Client: The target is a bacterial STAS domain-containing protein, and the binder is a nanobody.

Target: MSHIERKDGVVTMKPGVDIVASQCVGLKKEFLEIINSGEKKISIDLSETEMIDSSGIGLLISIRNSLANNGGGEIELIHLSDDLRQLFKVMRLDNHFTIR

Starting nanobody: QVQLQESGGGLVQAGGSLRLSCAASGNLSGVILMGWYRQAPGKERELVAGILDSDFTLYADSVKGRFTISRDNAKNTVYLQMNSLKPEDTAVYYCAVLQRGEPHPGSVTVYWGQGTQVTVSS

Here is the predicted structure of the unmutated complex.
């Protein structure tokens, strides 16, 4: 389901599910463990994520803020669907995340 | 299908305060975010502050600690309290409502207010 890969100082985390309210508690714990372990560069692979609801958006911003407070860089988002790319563009969240 | 009524704005000296309000009406099903964007001459429209339907708030880094967004759900109204205003806050401020369409996941419609000028003199 979720998958974590560490390579070249970057942690790539793939949720493998939609980032919606029912998933946010578990996902938050996984991301905080990564941040608390001292990782400074996080990439989120959204290849199996079709939906991000308002709770999911809040989670991603909270994680970005936590990483920044821990001396890390910006969070990278990769493999977004066209729908998710449009959502982030409209909300201007591309100013808060590096979108590849 | 969403109507926005903005108020507030105007001219204020640096260090001053203003409060913007935006009342939304119409079909508000599926609203993800209500908030404020701004656009200075020659610049892109940028998010200033938003409040999600989960009550999570987000702010541009440039206004964090000075601006506060709040919501009155009974009136479907959001407020932007702008304190410690600086000349660089001068812009047209637009209320926005982002609404997710039912038929298409990730599909979003943005409704914009007409905009209100905020001018901060030095």

Numbering runs sequentially along each chain, with no antibody scheme. How does this design sit?

Consultant: All structures and binding changes here are computed by a prediction model, and none is measured. The binder's L33 and L98 lie against the target's helical M91, with L98 and V110 also meeting V90. From CDR2, L52, D53 and F56 cover the target's helix around S54, I57 and I61. From CDR3, R100 reaches its loop at M51 and I52, while the framework meets its R64 and R92.

Client: What does the first trial, L33N in CDR1, do?

Consultant: It is expected to give a weaker binder. Leucine rests against the target's M91, whereas with asparagine the complex cannot be placed reliably. A small polar amide probably makes a poor partner for methionine.

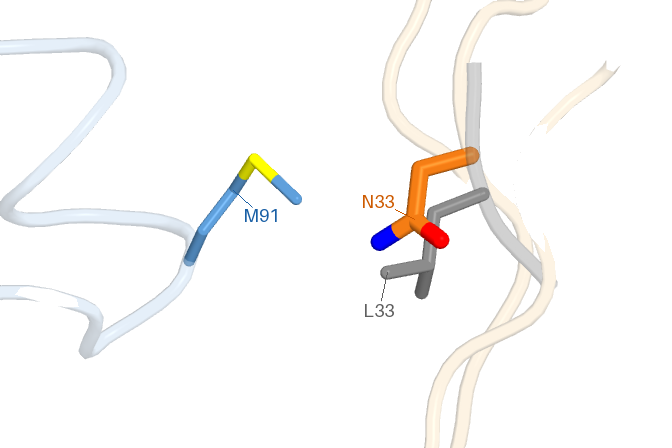
L33N is shown beside the target's M91, with the old side chain gray, the new one orange and target residues blue. Each close-up shows one of several predicted models, with close polar atoms joined by dashes; the text counts only contacts that most of the models share.

Client: And L52Q, in CDR2?

Consultant: A much weaker binder is expected. Leucine lies against the target's S54 and I57, and glutamine leaves the docking uncertain. This spot seems to need a nonpolar side chain.

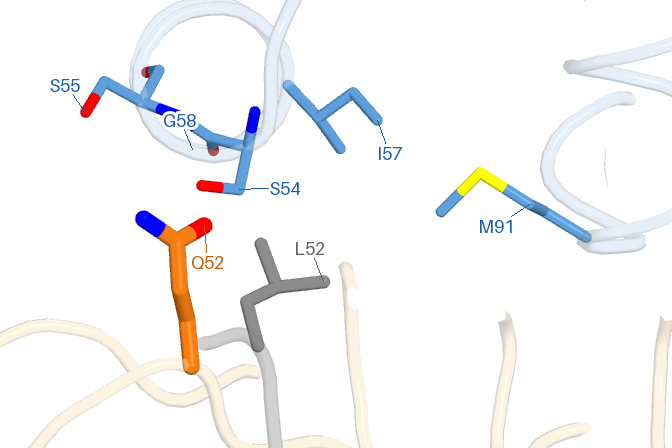
L52Q is shown with the target's S54, S55, I57, G58 and M91.

Client: What about L98W in CDR3?

Consultant: That variant is expected to bind more weakly. Leucine fits against the target's V90 and M91, but no dependable arrangement emerges with tryptophan. Both are hydrophobic, so bulk or shape is the likely problem.

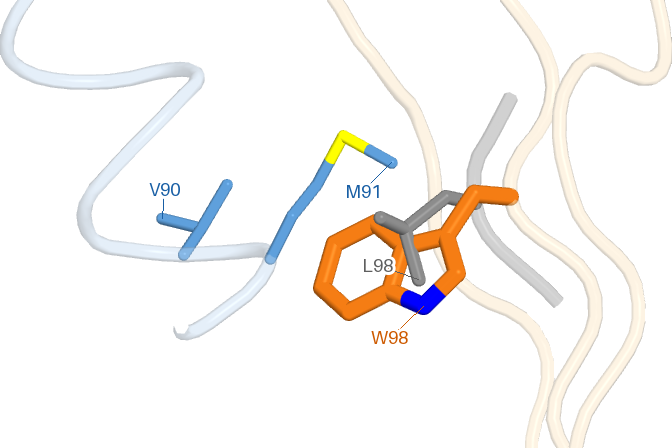
L98W is shown with the target's V90 and M91.

Client: How does D53G in CDR2 fare?

Consultant: Predicted binding stays about the same. Aspartate hydrogen-bonds to the target's S54, and glycine does so through its backbone, while the binder's I32 settles against that serine. The carboxylate appears dispensable.

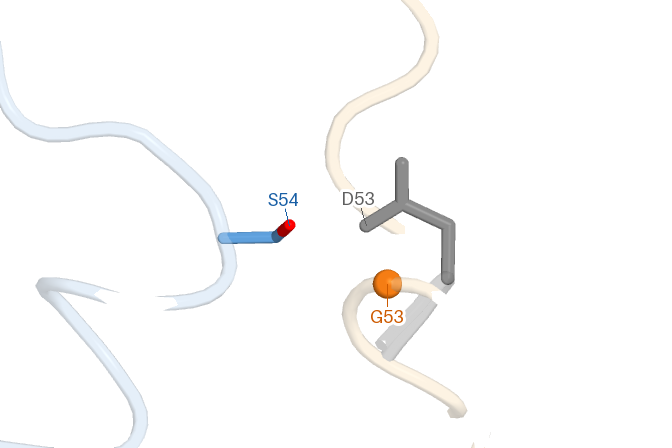
D53G is shown with the target's S54.

Client: And L58P, also in CDR2?

Consultant: No real change is expected. Leucine only grazes the target's I61, and proline makes no lasting contact. Elsewhere, the binder's S54 bonds to the backbone of the target's S54 and its P105 meets M51, but its L33 slips off M91. These shifts may offset each other.

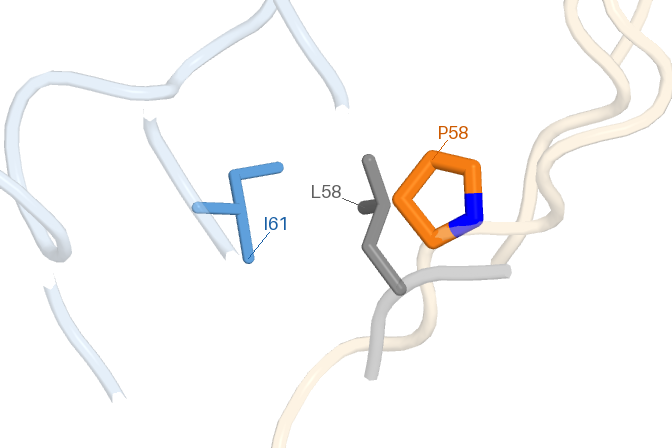
L58P is shown with the target's I61.

Client: What happens with G106R in CDR3?

Consultant: It is expected to bind about as well as the start. Glycine skims the target's M51 and D83. Arginine lies against E50 and D83 and forms a salt bridge with E50, while the binder's L33 loses its contact with M91. The new charge pair brings no net benefit.

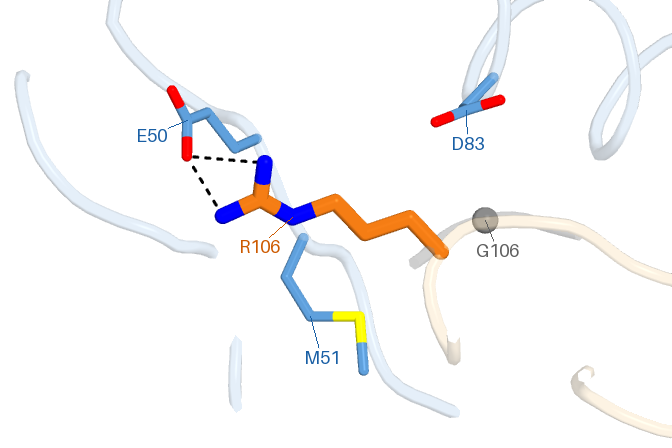
G106R is shown with the target's E50, M51 and D83.

Client: And the opposite charge, G106E?

Consultant: The prediction is again essentially unchanged. Glutamate presses against the target's D83, which glycine only brushes, bringing two negative charges close. Since either charge is tolerated, this position probably matters little.

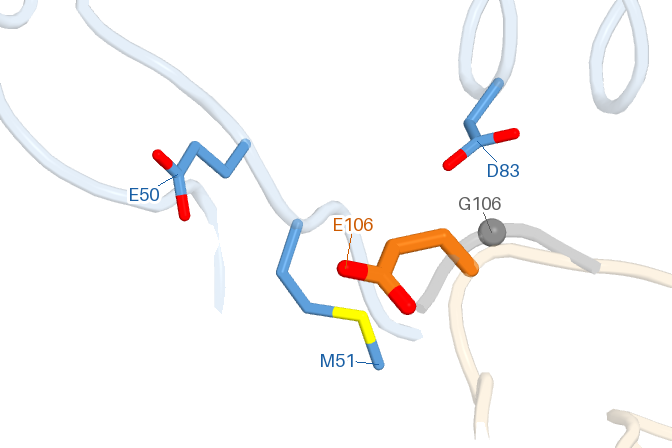
G106E is shown with the target's E50, M51 and D83.

Client: What about its neighbor, with P105S?

Consultant: Neither a stronger nor a weaker binder is expected. Proline has a glancing contact with the target's M51, and serine is similarly peripheral to M51 and D83. The rigid ring seems unnecessary.

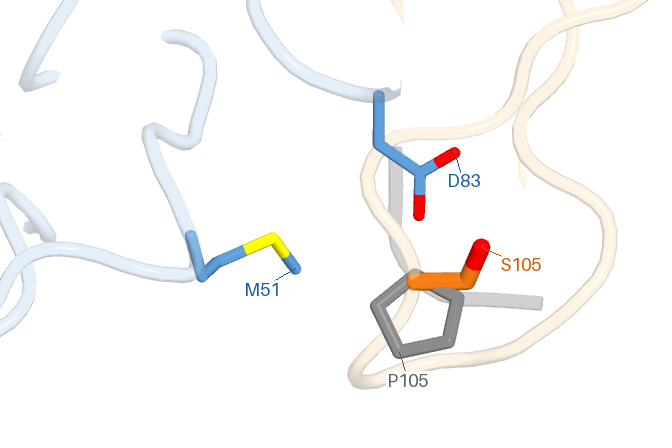
P105S is shown with the target's M51 and D83.

Client: How does I32Y in CDR1 do?

Consultant: Expected binding holds level. Isoleucine lightly touches the target's S54, I57 and L87. Tyrosine lies against D53, L87 and M91 and hydrogen-bonds to the backbone of I52 and D53. The contacts do not explain why this brings no gain.

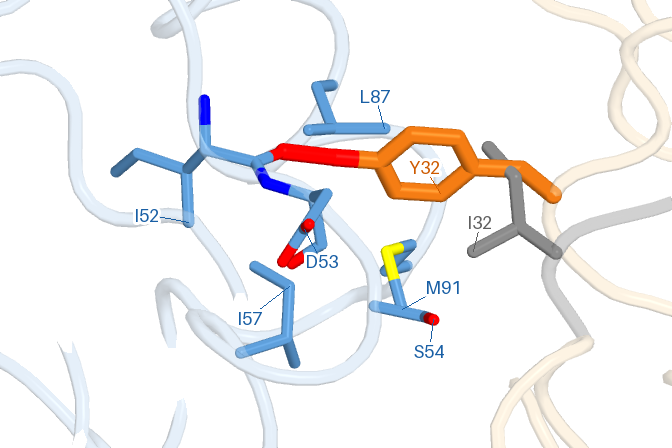
I32Y is shown with the target's I52, D53, S54, I57, L87 and M91.

Client: And tyrosine in CDR2, with L52Y?

Consultant: This is expected to be a far weaker binder. Leucine's fit against the target's S54 and I57 gives way to an unresolved docking. Together with glutamine, this suggests the site needs a compact, nonpolar side chain.

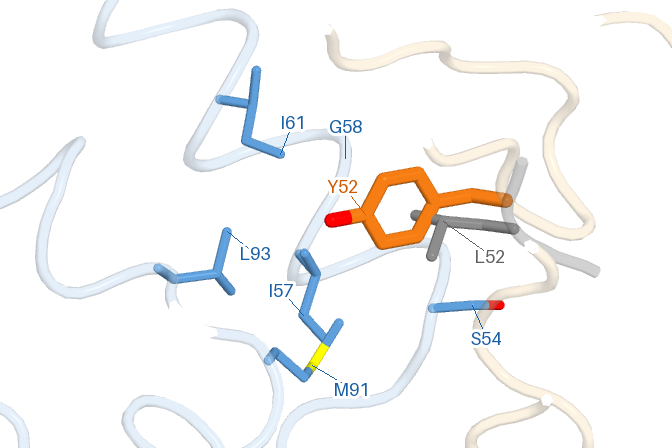
L52Y is shown with the target's S54, I57, G58, I61, M91 and L93.

Client: What does S54N in the binder's CDR2 do?

Consultant: It is expected to make a much stronger binder, and it becomes the running best in place of the start. Serine hardly reaches the target's S54 and S55, while asparagine sits against S54. The longer polar side chain plausibly closes a gap, though that modest contact may not explain the whole gain.

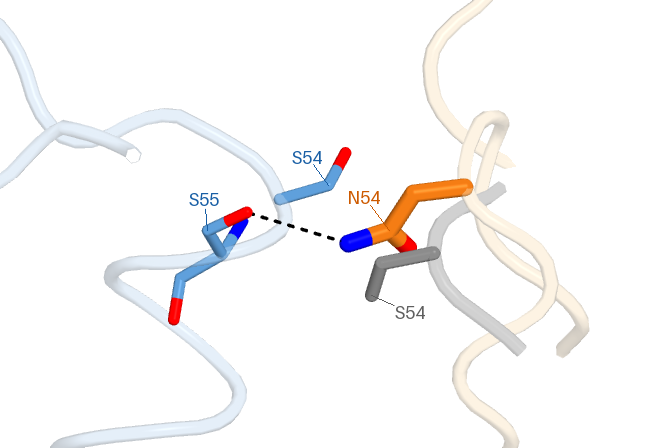
The binder's S54N is shown with the target's S54 and S55.

Client: With N54 carried forward, what about L33Y in CDR1?

Consultant: It is expected to roughly match the running best, so it is not kept. Leucine now only grazes the target's M91, and tyrosine lies against it more fully. The ring is accommodated without a clear benefit.

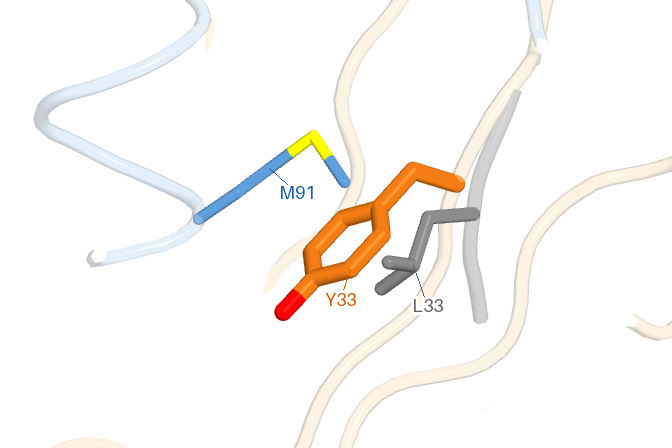
L33Y is shown with the target's M91.

Client: And S107G in CDR3?

Consultant: Predicted binding hardly moves. Serine and glycine both just skim the target's D83, so the hydroxyl probably contributes little.

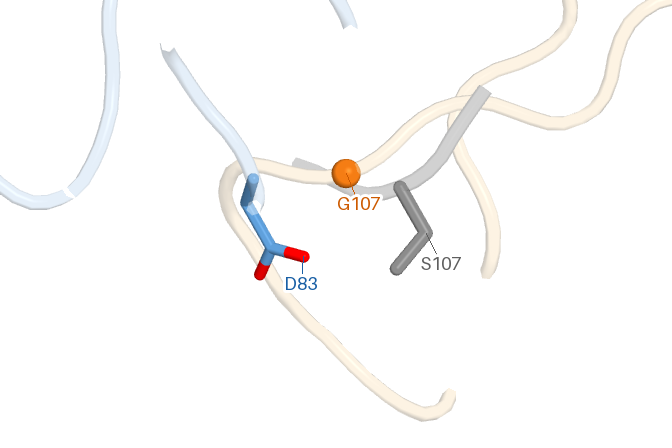
S107G is shown with the target's D83.

Client: How does I32F in CDR1 fare?

Consultant: A stronger binder is expected, and F32 joins N54 in the running best. Isoleucine brushes the target's S54 and I57, whereas phenylalanine lies against D53, S54, L87 and M91. The binder's N54 also gains a hydrogen bond to the target's S54. The ring probably fills space here. Tyrosine made similar contacts without a gain, but in a design lacking N54, so either its hydroxyl or the background could explain the difference.

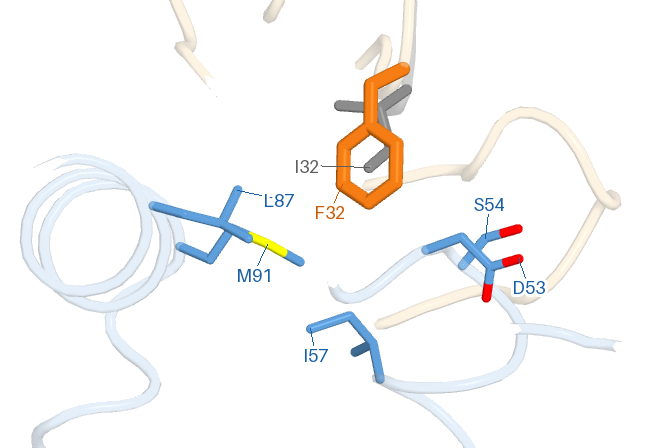
I32F is shown with the target's D53, S54, I57, L87 and M91.

Client: What about R100Y in CDR3?

Consultant: Binding is expected to weaken. Like arginine, tyrosine hydrogen-bonds to the backbone of the target's I52. It also rests against M51, and the binder's Y37 meets V90. These contacts do not account for the decline.

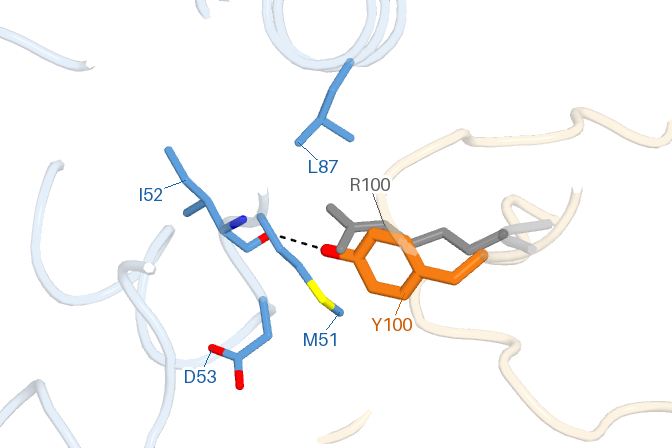
R100Y is shown with the target's M51, I52, D53 and L87.

Client: And N54L in CDR2?

Consultant: That is expected to be a weaker binder too. Asparagine's snug, hydrogen-bonded contact with the target's S54 is lost, and leucine merely grazes S55. The binder's L52 trades the target's I57 for M91, and its V108 leaves Q86. As leucine is similar in size, the amide's polarity likely matters alongside its reach.

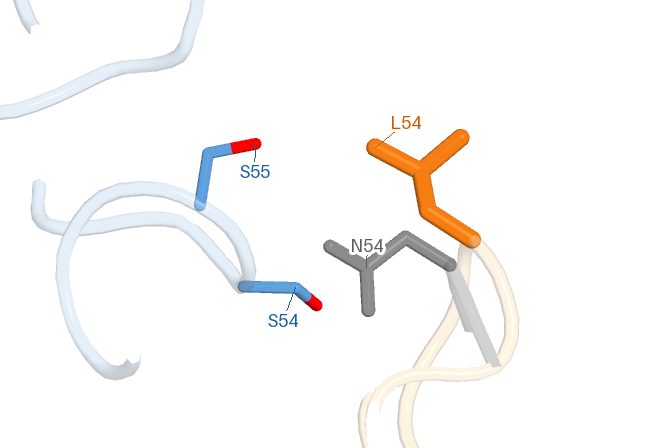
N54L is shown with the target's S54 and S55.

Client: What does R100M do in CDR3?

Consultant: It is expected to bind much like the running best. Arginine's hydrogen bond to the target's I52 backbone disappears, and methionine lies against L87 instead. A long, flexible side chain may be enough, even without a charge.

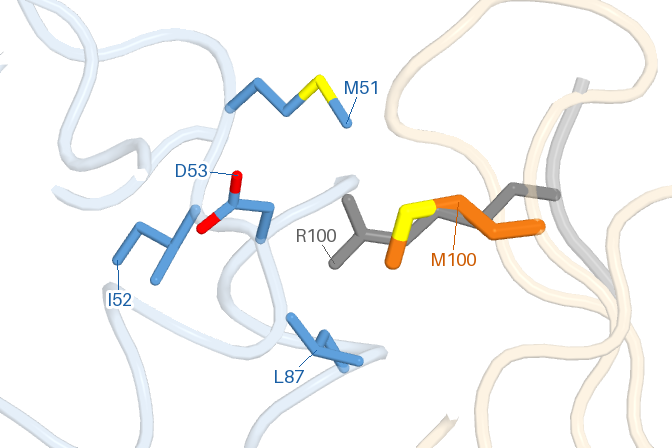
R100M is shown with the target's M51, I52, D53 and L87.

Client: And R100D?

Consultant: The expectation is a far weaker binder. Arginine's link to the target's I52 is gone, and no trustworthy complex is predicted. Aspartate is short, and its charge may be unwelcome near the target's D53.

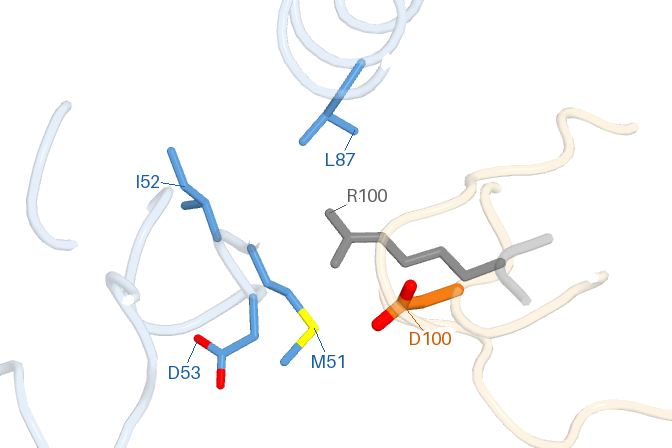
R100D is shown with the target's M51, I52, D53 and L87.

Client: What about L33Y in CDR1, now alongside F32 and N54?

Consultant: This time it is expected to give a stronger binder, and it is kept. Tyrosine again turns leucine's faint contact with the target's M91 into a fuller one. The binder's Y37 gains V90, its L52 gains M91, and its N54 bonds to the backbone of the target's S54, while F32 withdraws from the target's D53, S54 and M91. Only F32 distinguishes this from the earlier L33Y trial, so the benefit appears to depend on that neighbor.

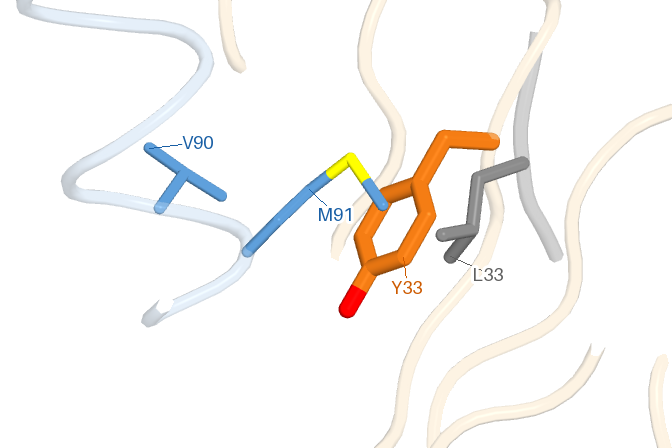
L33Y is shown with the target's V90 and M91.

Client: Which design is best overall?

Consultant: The one carrying I32F, L33Y and S54N. It is expected to be a much stronger binder than the start, and its interface is modelled with confidence.

Final nanobody: QVQLQESGGGLVQAGGSLRLSCAASGNLSGVFYMGWYRQAPGKERELVAGILDNDFTLYADSVKGRFTISRDNAKNTVYLQMNSLKPEDTAVYYCAVLQRGEPHPGSVTVYWGQGTQVTVSS

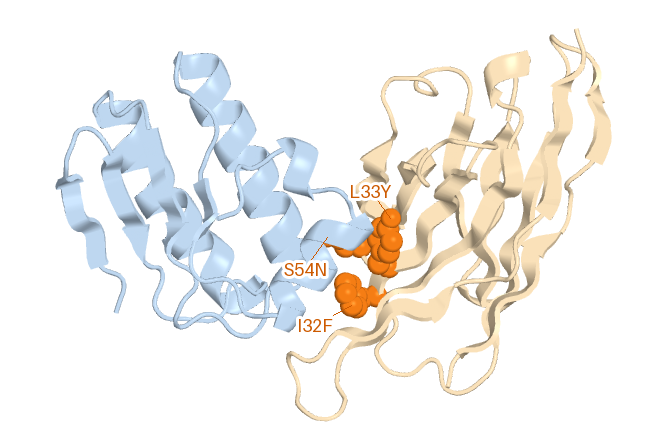
The whole final complex is shown with the target pale blue, the binder pale orange and the side chains that differ from the start as orange spheres.

Client: So what does this target want from a binder?

Consultant: The predictions favor nonpolar cover for the target's L87, V90 and M91, supplied by the binder's F32, Y33 and L98, with the two rings working as a pair. They favor leucine at binder position 52, against the target's S54, I57 and M91, and asparagine at binder position 54 to hydrogen-bond with the target's S54. At binder position 100, long, flexible arginine or methionine suits the region by the target's I52 and L87.

On the binder, they disfavor asparagine at 33, glutamine or tyrosine at 52, leucine at 54, tryptophan at 98, and tyrosine or especially aspartate at 100. The replacements tried at 53, 58 and 105 to 107 make little predicted difference, even when they add a salt bridge.